# Designing a nanobody against an acyl carrier protein

The target, an acyl carrier protein from Steroidobacteraceae: MNTPTIEQQILNAFLQVAPDVDPAKLKPEIPFRDQFDFDSMDTLNFAIGLHQQFGIDVPETQYRELASLAKTAAFVRSALQQDGKRSTGPAAT

The starting nanobody: QVQLQESGGGLVQAGGSLRLSCAVSGITVSDAVMYWYRQAPGKQRELVAIIFDNGLILYADSAKGRFTISRDNTKNTVYLQMDNLKPEDTAVYYCNAAGYIGEYWGQGTQVTVSS

Modelled complex:
């Protein structure tokens, strides 16, 4: 019905990579790797998921910006503003 | 057109409690992700708590067990209940709404916790 927020879309992309995580136990400011078994392949897949969801490229030099939910939200929002996109719009069909 | 106004800050002794309010106009709080942040002098702004548009609630470690975020959709208001306050909780507290297109910030409310 309503378009999901950027934060909800990021959480959904994270859960595609880490489906066993209970979202209610996620600590938004703490790195994923410090909360879960979240390795470099998971980070790559998460970056791919963000590209698919938002149309943004995340170069490997910036993977540190995806380390936590809070950092990812800031990165994505900043990236979308720089590109002039409003990609929290409709879900892909 | 979107406005957020924090209130409820003040001076309180360590161990005490405060309830912050964020009155929102121009956007429906249940359609946004609502945040509380805080910033102490000379420090970076840090996340305290999130309530998602779908109602999921997340806390920063510093807040967990002591602070409670909530919202009242009929008053279009978000709250932060702060219990067992410590001097390190002294900061300006900001509410923030992350909407579909952009972000909106309040002016902040000062919380000062004396030892």
């Amino acid at each position: 019905m309503n378009t999901p927020t950027i934060e909800q879309q990021i959480l959904n992309a994270f859960l595609q990579v880490a489906p066993d995580v209970d979202p209610a136990k996620l600590k938004p400011e703490i790195p994923f790797r410090d909360q879960f078994d979240f390795d470099s392949m998971d980070t790559l897949n998460f970056a791919i998921g963000l590209h698919q969801q938002f149309g943004i490229d995340v170069p490997e030099t910036q993977y540190r910006e995806l380390a936590s939910l809070a950092k990812t939200a800031a990165f994505v929002r900043s990236a979308l503003q720089q590109d002039g996109k409003r990609s929290t719009g409709p879900a892909a069909t | 057109q979107v406005q957020l106004q924090e209130s409820g800050g003040g001076l309180v002794q360590a161990g005490g409690s405060l309830r912050l309010s964020c009155a929102v106009s121009g956007i429906t709080v249940s359609d946004a992700v609502m945040y509380w942040y805080r910033q102490a002098p000379g420090k970076q702004r840090e996340l305290v708590a999130i309530i998602f548009d779908n109602g999921l609630i997340l806390y920063a470690d510093s807040a967990k067990g002591r602070f409670t975020i909530s919202r009242d959709n009929t008053k279009n208001t978000v709250y932060l209940q702060m219990d067992n306050l410590k001097p390190e909780d002294t900061a300006v507290y900001y509410c923030n709404a992350a909407g579909y297109i952009g972000e909106y910030w309040g002016q902040g409310t000062q919380v000062t916790v004396s030892s």

The site lay around the start of the target's first helix (I6 to L11), the stretch from P23 to I30, and a later helix carrying R77, L80 and Q81. Numbering runs sequentially along each chain, without an antibody scheme. All structures and outcomes here were computed, and none came from an assay. Each mutant was compared with the best design so far, called the reference. Replacements always refer to the binder.

## The CDR1 and CDR2 surface

Carrying V33T, the binder was predicted to bind less well than the starting design. Threonine swaps one methyl of this CDR1 valine for a hydroxyl. Neither design settled into a reliable pose, so contacts could not explain the drop.

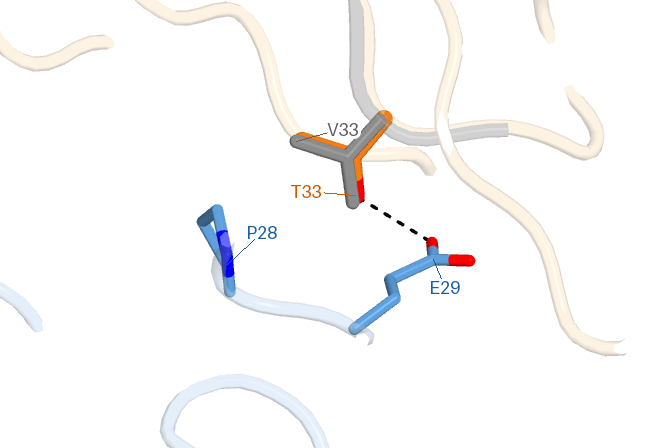
V33T near target P28 and E29, with the old binder laid onto the new pose, the old side chain gray, the new one orange and target residues blue. These views use one predicted model apiece and draw its polar contacts as dashes; the description keeps to bonds found in a majority of the models.

The N54R mutant's computed affinity was lower than the reference's. This put a long, positive side chain in place of a small amide in CDR2, but the pose remained too uncertain to suggest a cause.

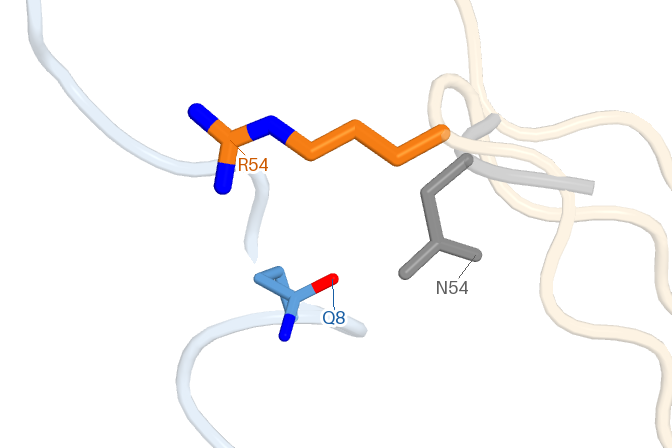
N54R beside target Q8.

The I50M mutant was compared next, and its predicted binding was far better. A well-defined pose appeared, with M50 in CDR2 resting against target P28. Methionine is unbranched and flexible, so it may have reached the proline ring more comfortably than isoleucine could. I50M was carried forward in the new reference.

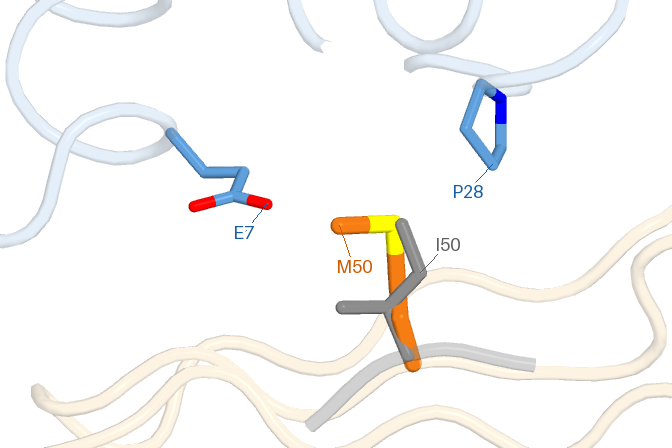
I50M with target E7 and P28.

## CDR3 at the edge of the site

With Y100G, affinity was expected to stay about the same. The CDR3 tyrosine had lain against target T3, P4 and T5, whereas glycine only grazed I6. Perhaps extra backbone freedom made up for the lost ring. The reference stayed as it was.

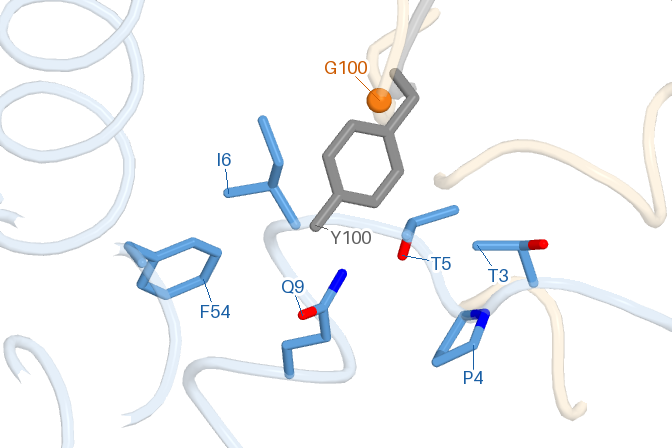
Y100G with target T3, P4, T5 and I6.

With E103K installed, the model gave a far inferior binder. E103 in CDR3 had made only faint contact with target R77 and T88, yet the mutant had no dependable pose. Turning a negative charge into a positive one near an arginine plausibly introduced repulsion.

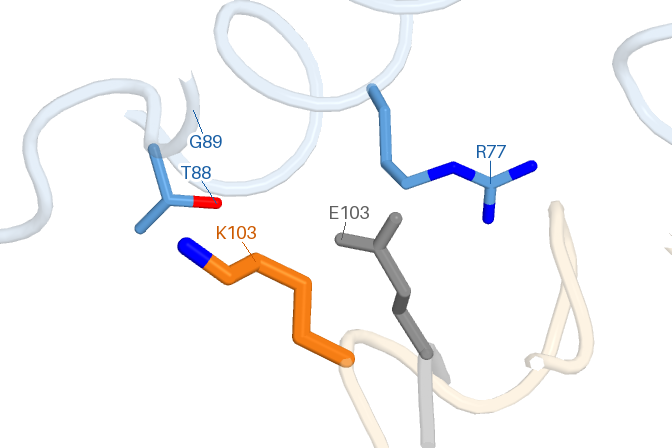
E103K laid onto the earlier pose, near target R77 and T88.

## Around the start of the target's first helix

Carrying F52T/N54W, the binder was severely impaired in predicted binding. In CDR2, F52 had covered target E7, Q8 and L11, and N54 had hydrogen-bonded to Q8. The pose became uncertain. Threonine offers much less nonpolar surface than phenylalanine, and tryptophan is a bulky substitute for an amide, so either could have been responsible.

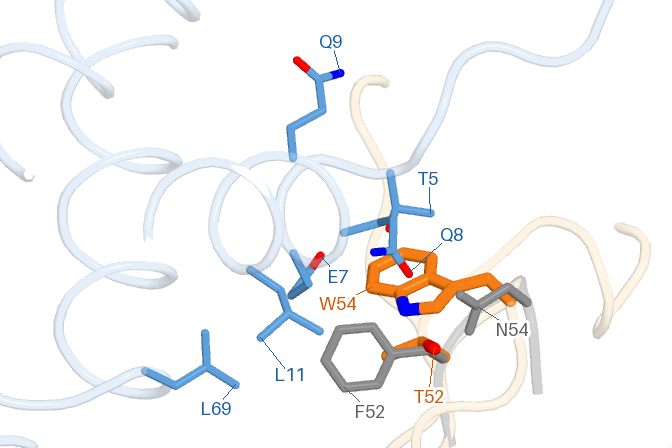
F52T/N54W laid onto the earlier pose, with target E7, Q8 and L11.

The D31G/Y59N mutant's modelled affinity fell far below the reference's. D31 in CDR1 had hydrogen-bonded to target N2, while Y59 in CDR2 had only brushed K27, P28 and E29. No clear pose survived. Glycine cannot make that side-chain bond, but the two replacements were never tested separately.

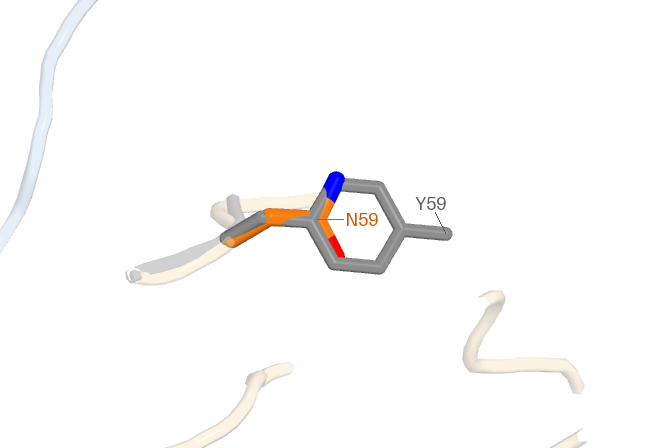
Y59N laid onto the earlier pose, with no target residue close enough to draw.

Set against the reference, N54H/G99N was predicted to bind far worse, and its placement on the target was unreliable. Histidine may have failed to reproduce the N54 hydrogen bond to target Q8. G99 in CDR3 had no consistent target contact, but adding a side chain there could have restricted the loop's shape.

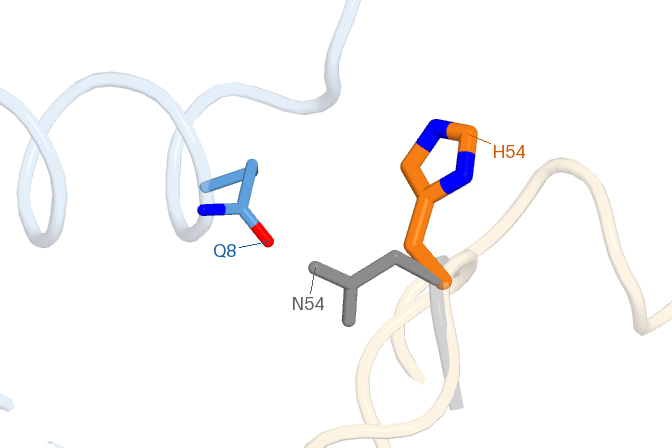
N54H laid onto the earlier pose, beside target Q8.

With V33N, affinity was expected to drop sharply. V33 had nestled against target T5 and E7, and the mutant lost its defined pose. Even polar residues have carbon surfaces to pack against, and this spot seemed to prefer a small nonpolar side chain. That reading also fitted the earlier V33T result.

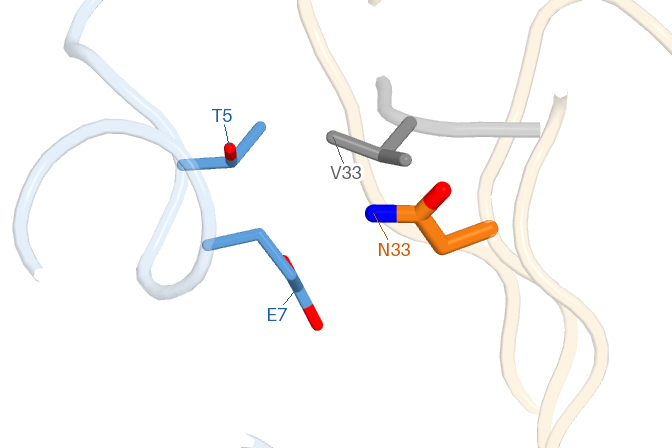
V33N with target T5 and E7.

Installing Y100S gave a much poorer binder in the prediction. The tyrosine's packing on target T3, P4 and T5 dwindled to glancing contacts with those residues and I6. Lost packing alone could not explain this, since glycine had been tolerated. Serine may have given up the ring without gaining glycine's backbone freedom.

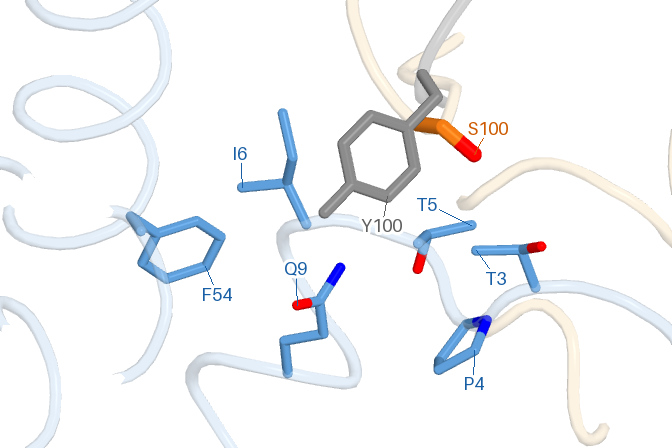
Y100S with target T3, P4, T5 and I6.

Carrying D53N/Y100W, the binder was predicted to be heavily impaired, and it had no trustworthy pose. D53 in CDR2 had packed against target T5 and hydrogen-bonded to both its side chain and backbone. Asparagine keeps the shape but loses the charge and one acceptor oxygen. Tryptophan might also have been too large for the place Y100 held on T3 to T5, so the blame could not be assigned.

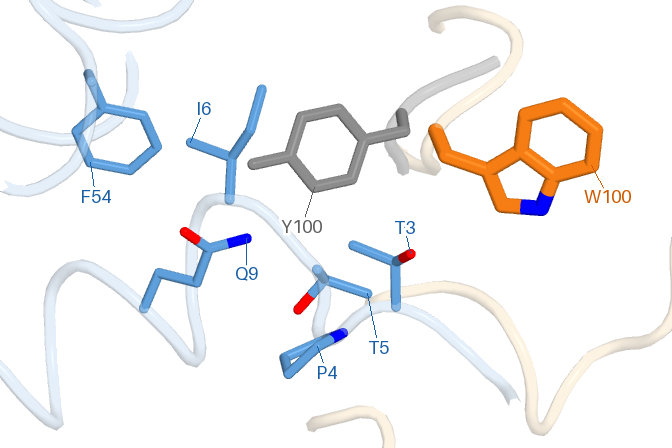
D53N/Y100W laid onto the earlier pose, showing position 100 with target T3, P4 and T5.

The D53L mutant's computed affinity was far lower than the reference's, again without a settled pose. This time position 53 changed alone. Leucine could still offer packing to target T5 but no side-chain hydrogen bonds, which suggested that the polar interaction mattered. A carboxylate suits the start of a helix, where backbone NH groups lack partners.

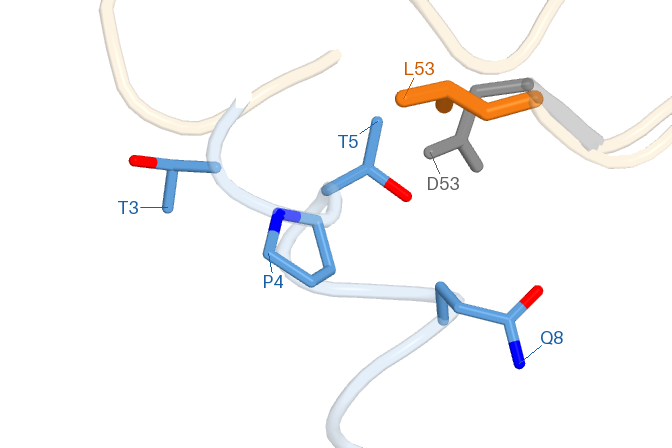
D53L laid onto the earlier pose, with target T5 and Q8.

The Y35M/D53G mutant was judged far worse in modelled binding. Y35 in CDR1 had both leaned on target E7 and hydrogen-bonded to it. Methionine lacks the hydroxyl, and glycine removed the carboxylate that had held T5. The pose was no longer reliable, though Y35's own share in that remained unknown.

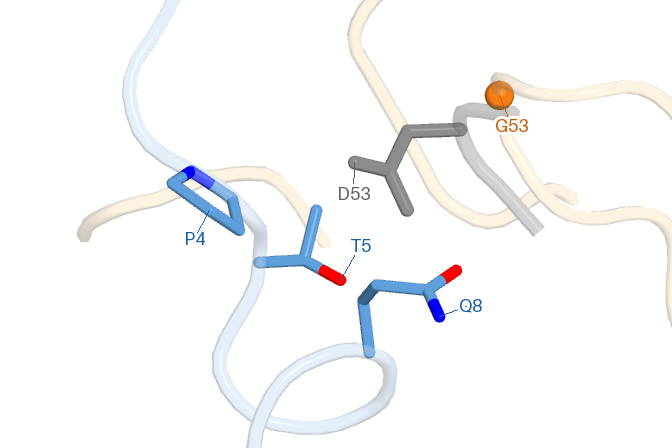
D53G with target P4, T5 and Q8.

## The CDR1 and CDR3 loops

With A32Y, affinity was expected to increase. Both alanine and tyrosine made only marginal contact with target T5, so the contacts at this CDR1 position did not explain the gain. The ring might have steadied the binder's own loops. A32Y joined I50M in the reference.

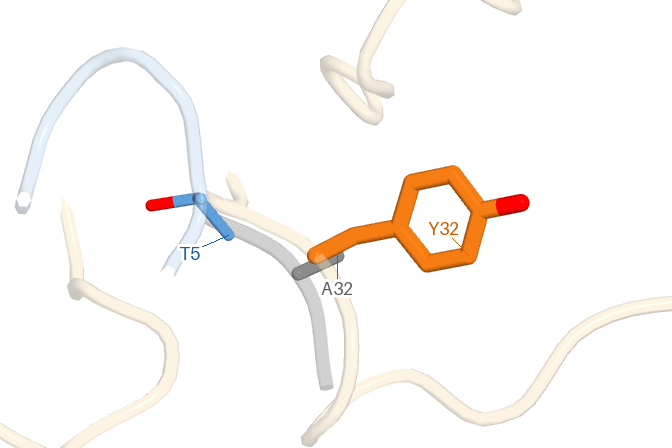
A32Y near target T5.

With Y100G/G102D installed, the model gave a superior binder. Y100, which now packed on target I6, gave way to a glycine whose backbone hydrogen-bonded to R77. G99 traded its own backbone bond to R77 for one with the backbone of I6, and I101 gained packing on L80. G102 had skimmed R77, while D102 made no lasting target contact.

CDR3 thus appeared to have reseated itself, perhaps helped by the flexible glycine. Y100G alone had been neutral, but that was before A32Y, so neither replacement could take sole credit. Both were carried forward.

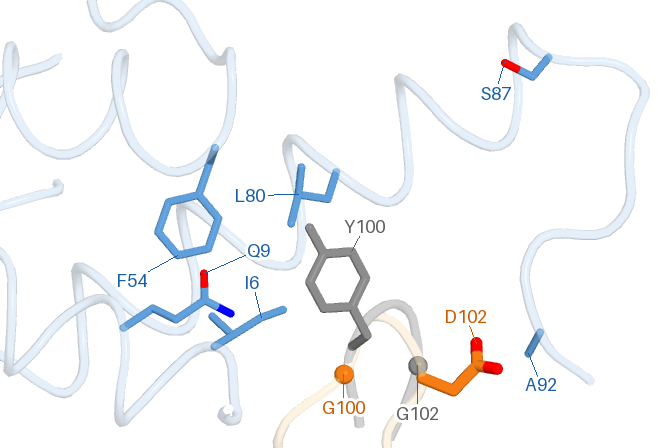
Y100G/G102D with target I6, Q9, F54 and L80.

Carrying M50I/G99L, the binder was greatly impaired in predicted binding. I50 still packed on target P28, as methionine had, but L99 lost the glycine's backbone bond to I6 and only grazed T5. Elsewhere, E103 gained a salt bridge to target R77, and framework D61 was no longer close to the like charge of target E29. Those apparent gains were not enough. Leucine may have kept the CDR3 backbone from approaching I6, but the replacement at 50 also undid an earlier improvement, so both were suspects.

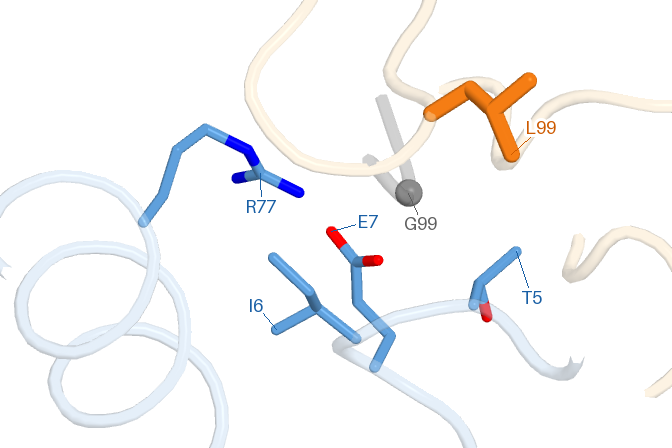
G99L with target T5, I6, E7 and R77.

## What this target wants

The best design overall carried A32Y/I50M/Y100G/G102D. It had a confidently modelled interface and was predicted to bind far better than the starting nanobody.

Its sequence: QVQLQESGGGLVQAGGSLRLSCAVSGITVSDYVMYWYRQAPGKQRELVAMIFDNGLILYADSAKGRFTISRDNTKNTVYLQMDNLKPEDTAVYYCNAAGGIDEYWGQGTQVTVSS

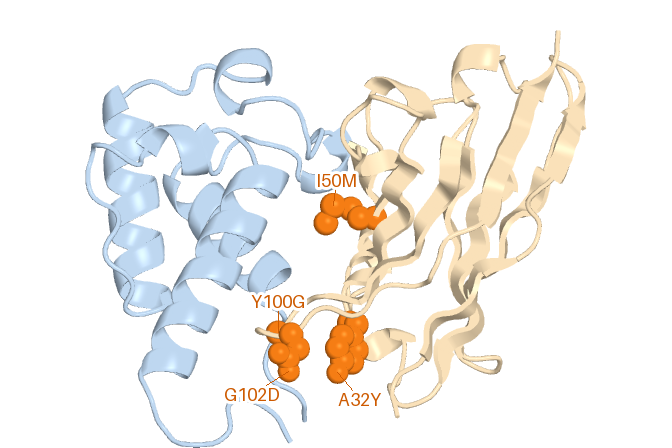
The final complex, with the target pale blue, the binder pale orange and the side chains that differ from the start as orange spheres.

At the start of the target's first helix, the predictions favored polar anchors set among packing residues. Binder D53 hydrogen-bonded to T5, Y35 to E7 and N54 to Q8, while V33 packed on T5 and E7, and F52 on E7, Q8 and L11. Single replacements supported aspartate at 53 and a small nonpolar residue at 33. The evidence for Y35 and F52, and much of that for N54, came from contacts and double mutants. Tyrosine was preferred to alanine at 32, for unclear reasons.

Around target P28, the predictions favored a nonpolar surface, above all methionine at binder position 50. Binder L47 and L58 also met P28, L56 covered P23 and A24, and D61 formed a salt bridge with K27, although those positions were never varied.

In CDR3, the favored arrangement had glycines at 99 and 100 making backbone bonds to target I6 and R77. It also had aspartate at 102, I101 against L80 and Q81, and E103 against R77.

The predictions argued against polar residues at binder position 33, losing the carboxylate at 53, serine at 100 and a positive charge at 103. Side chains at 99 also looked risky, though they were only tried alongside other replacements.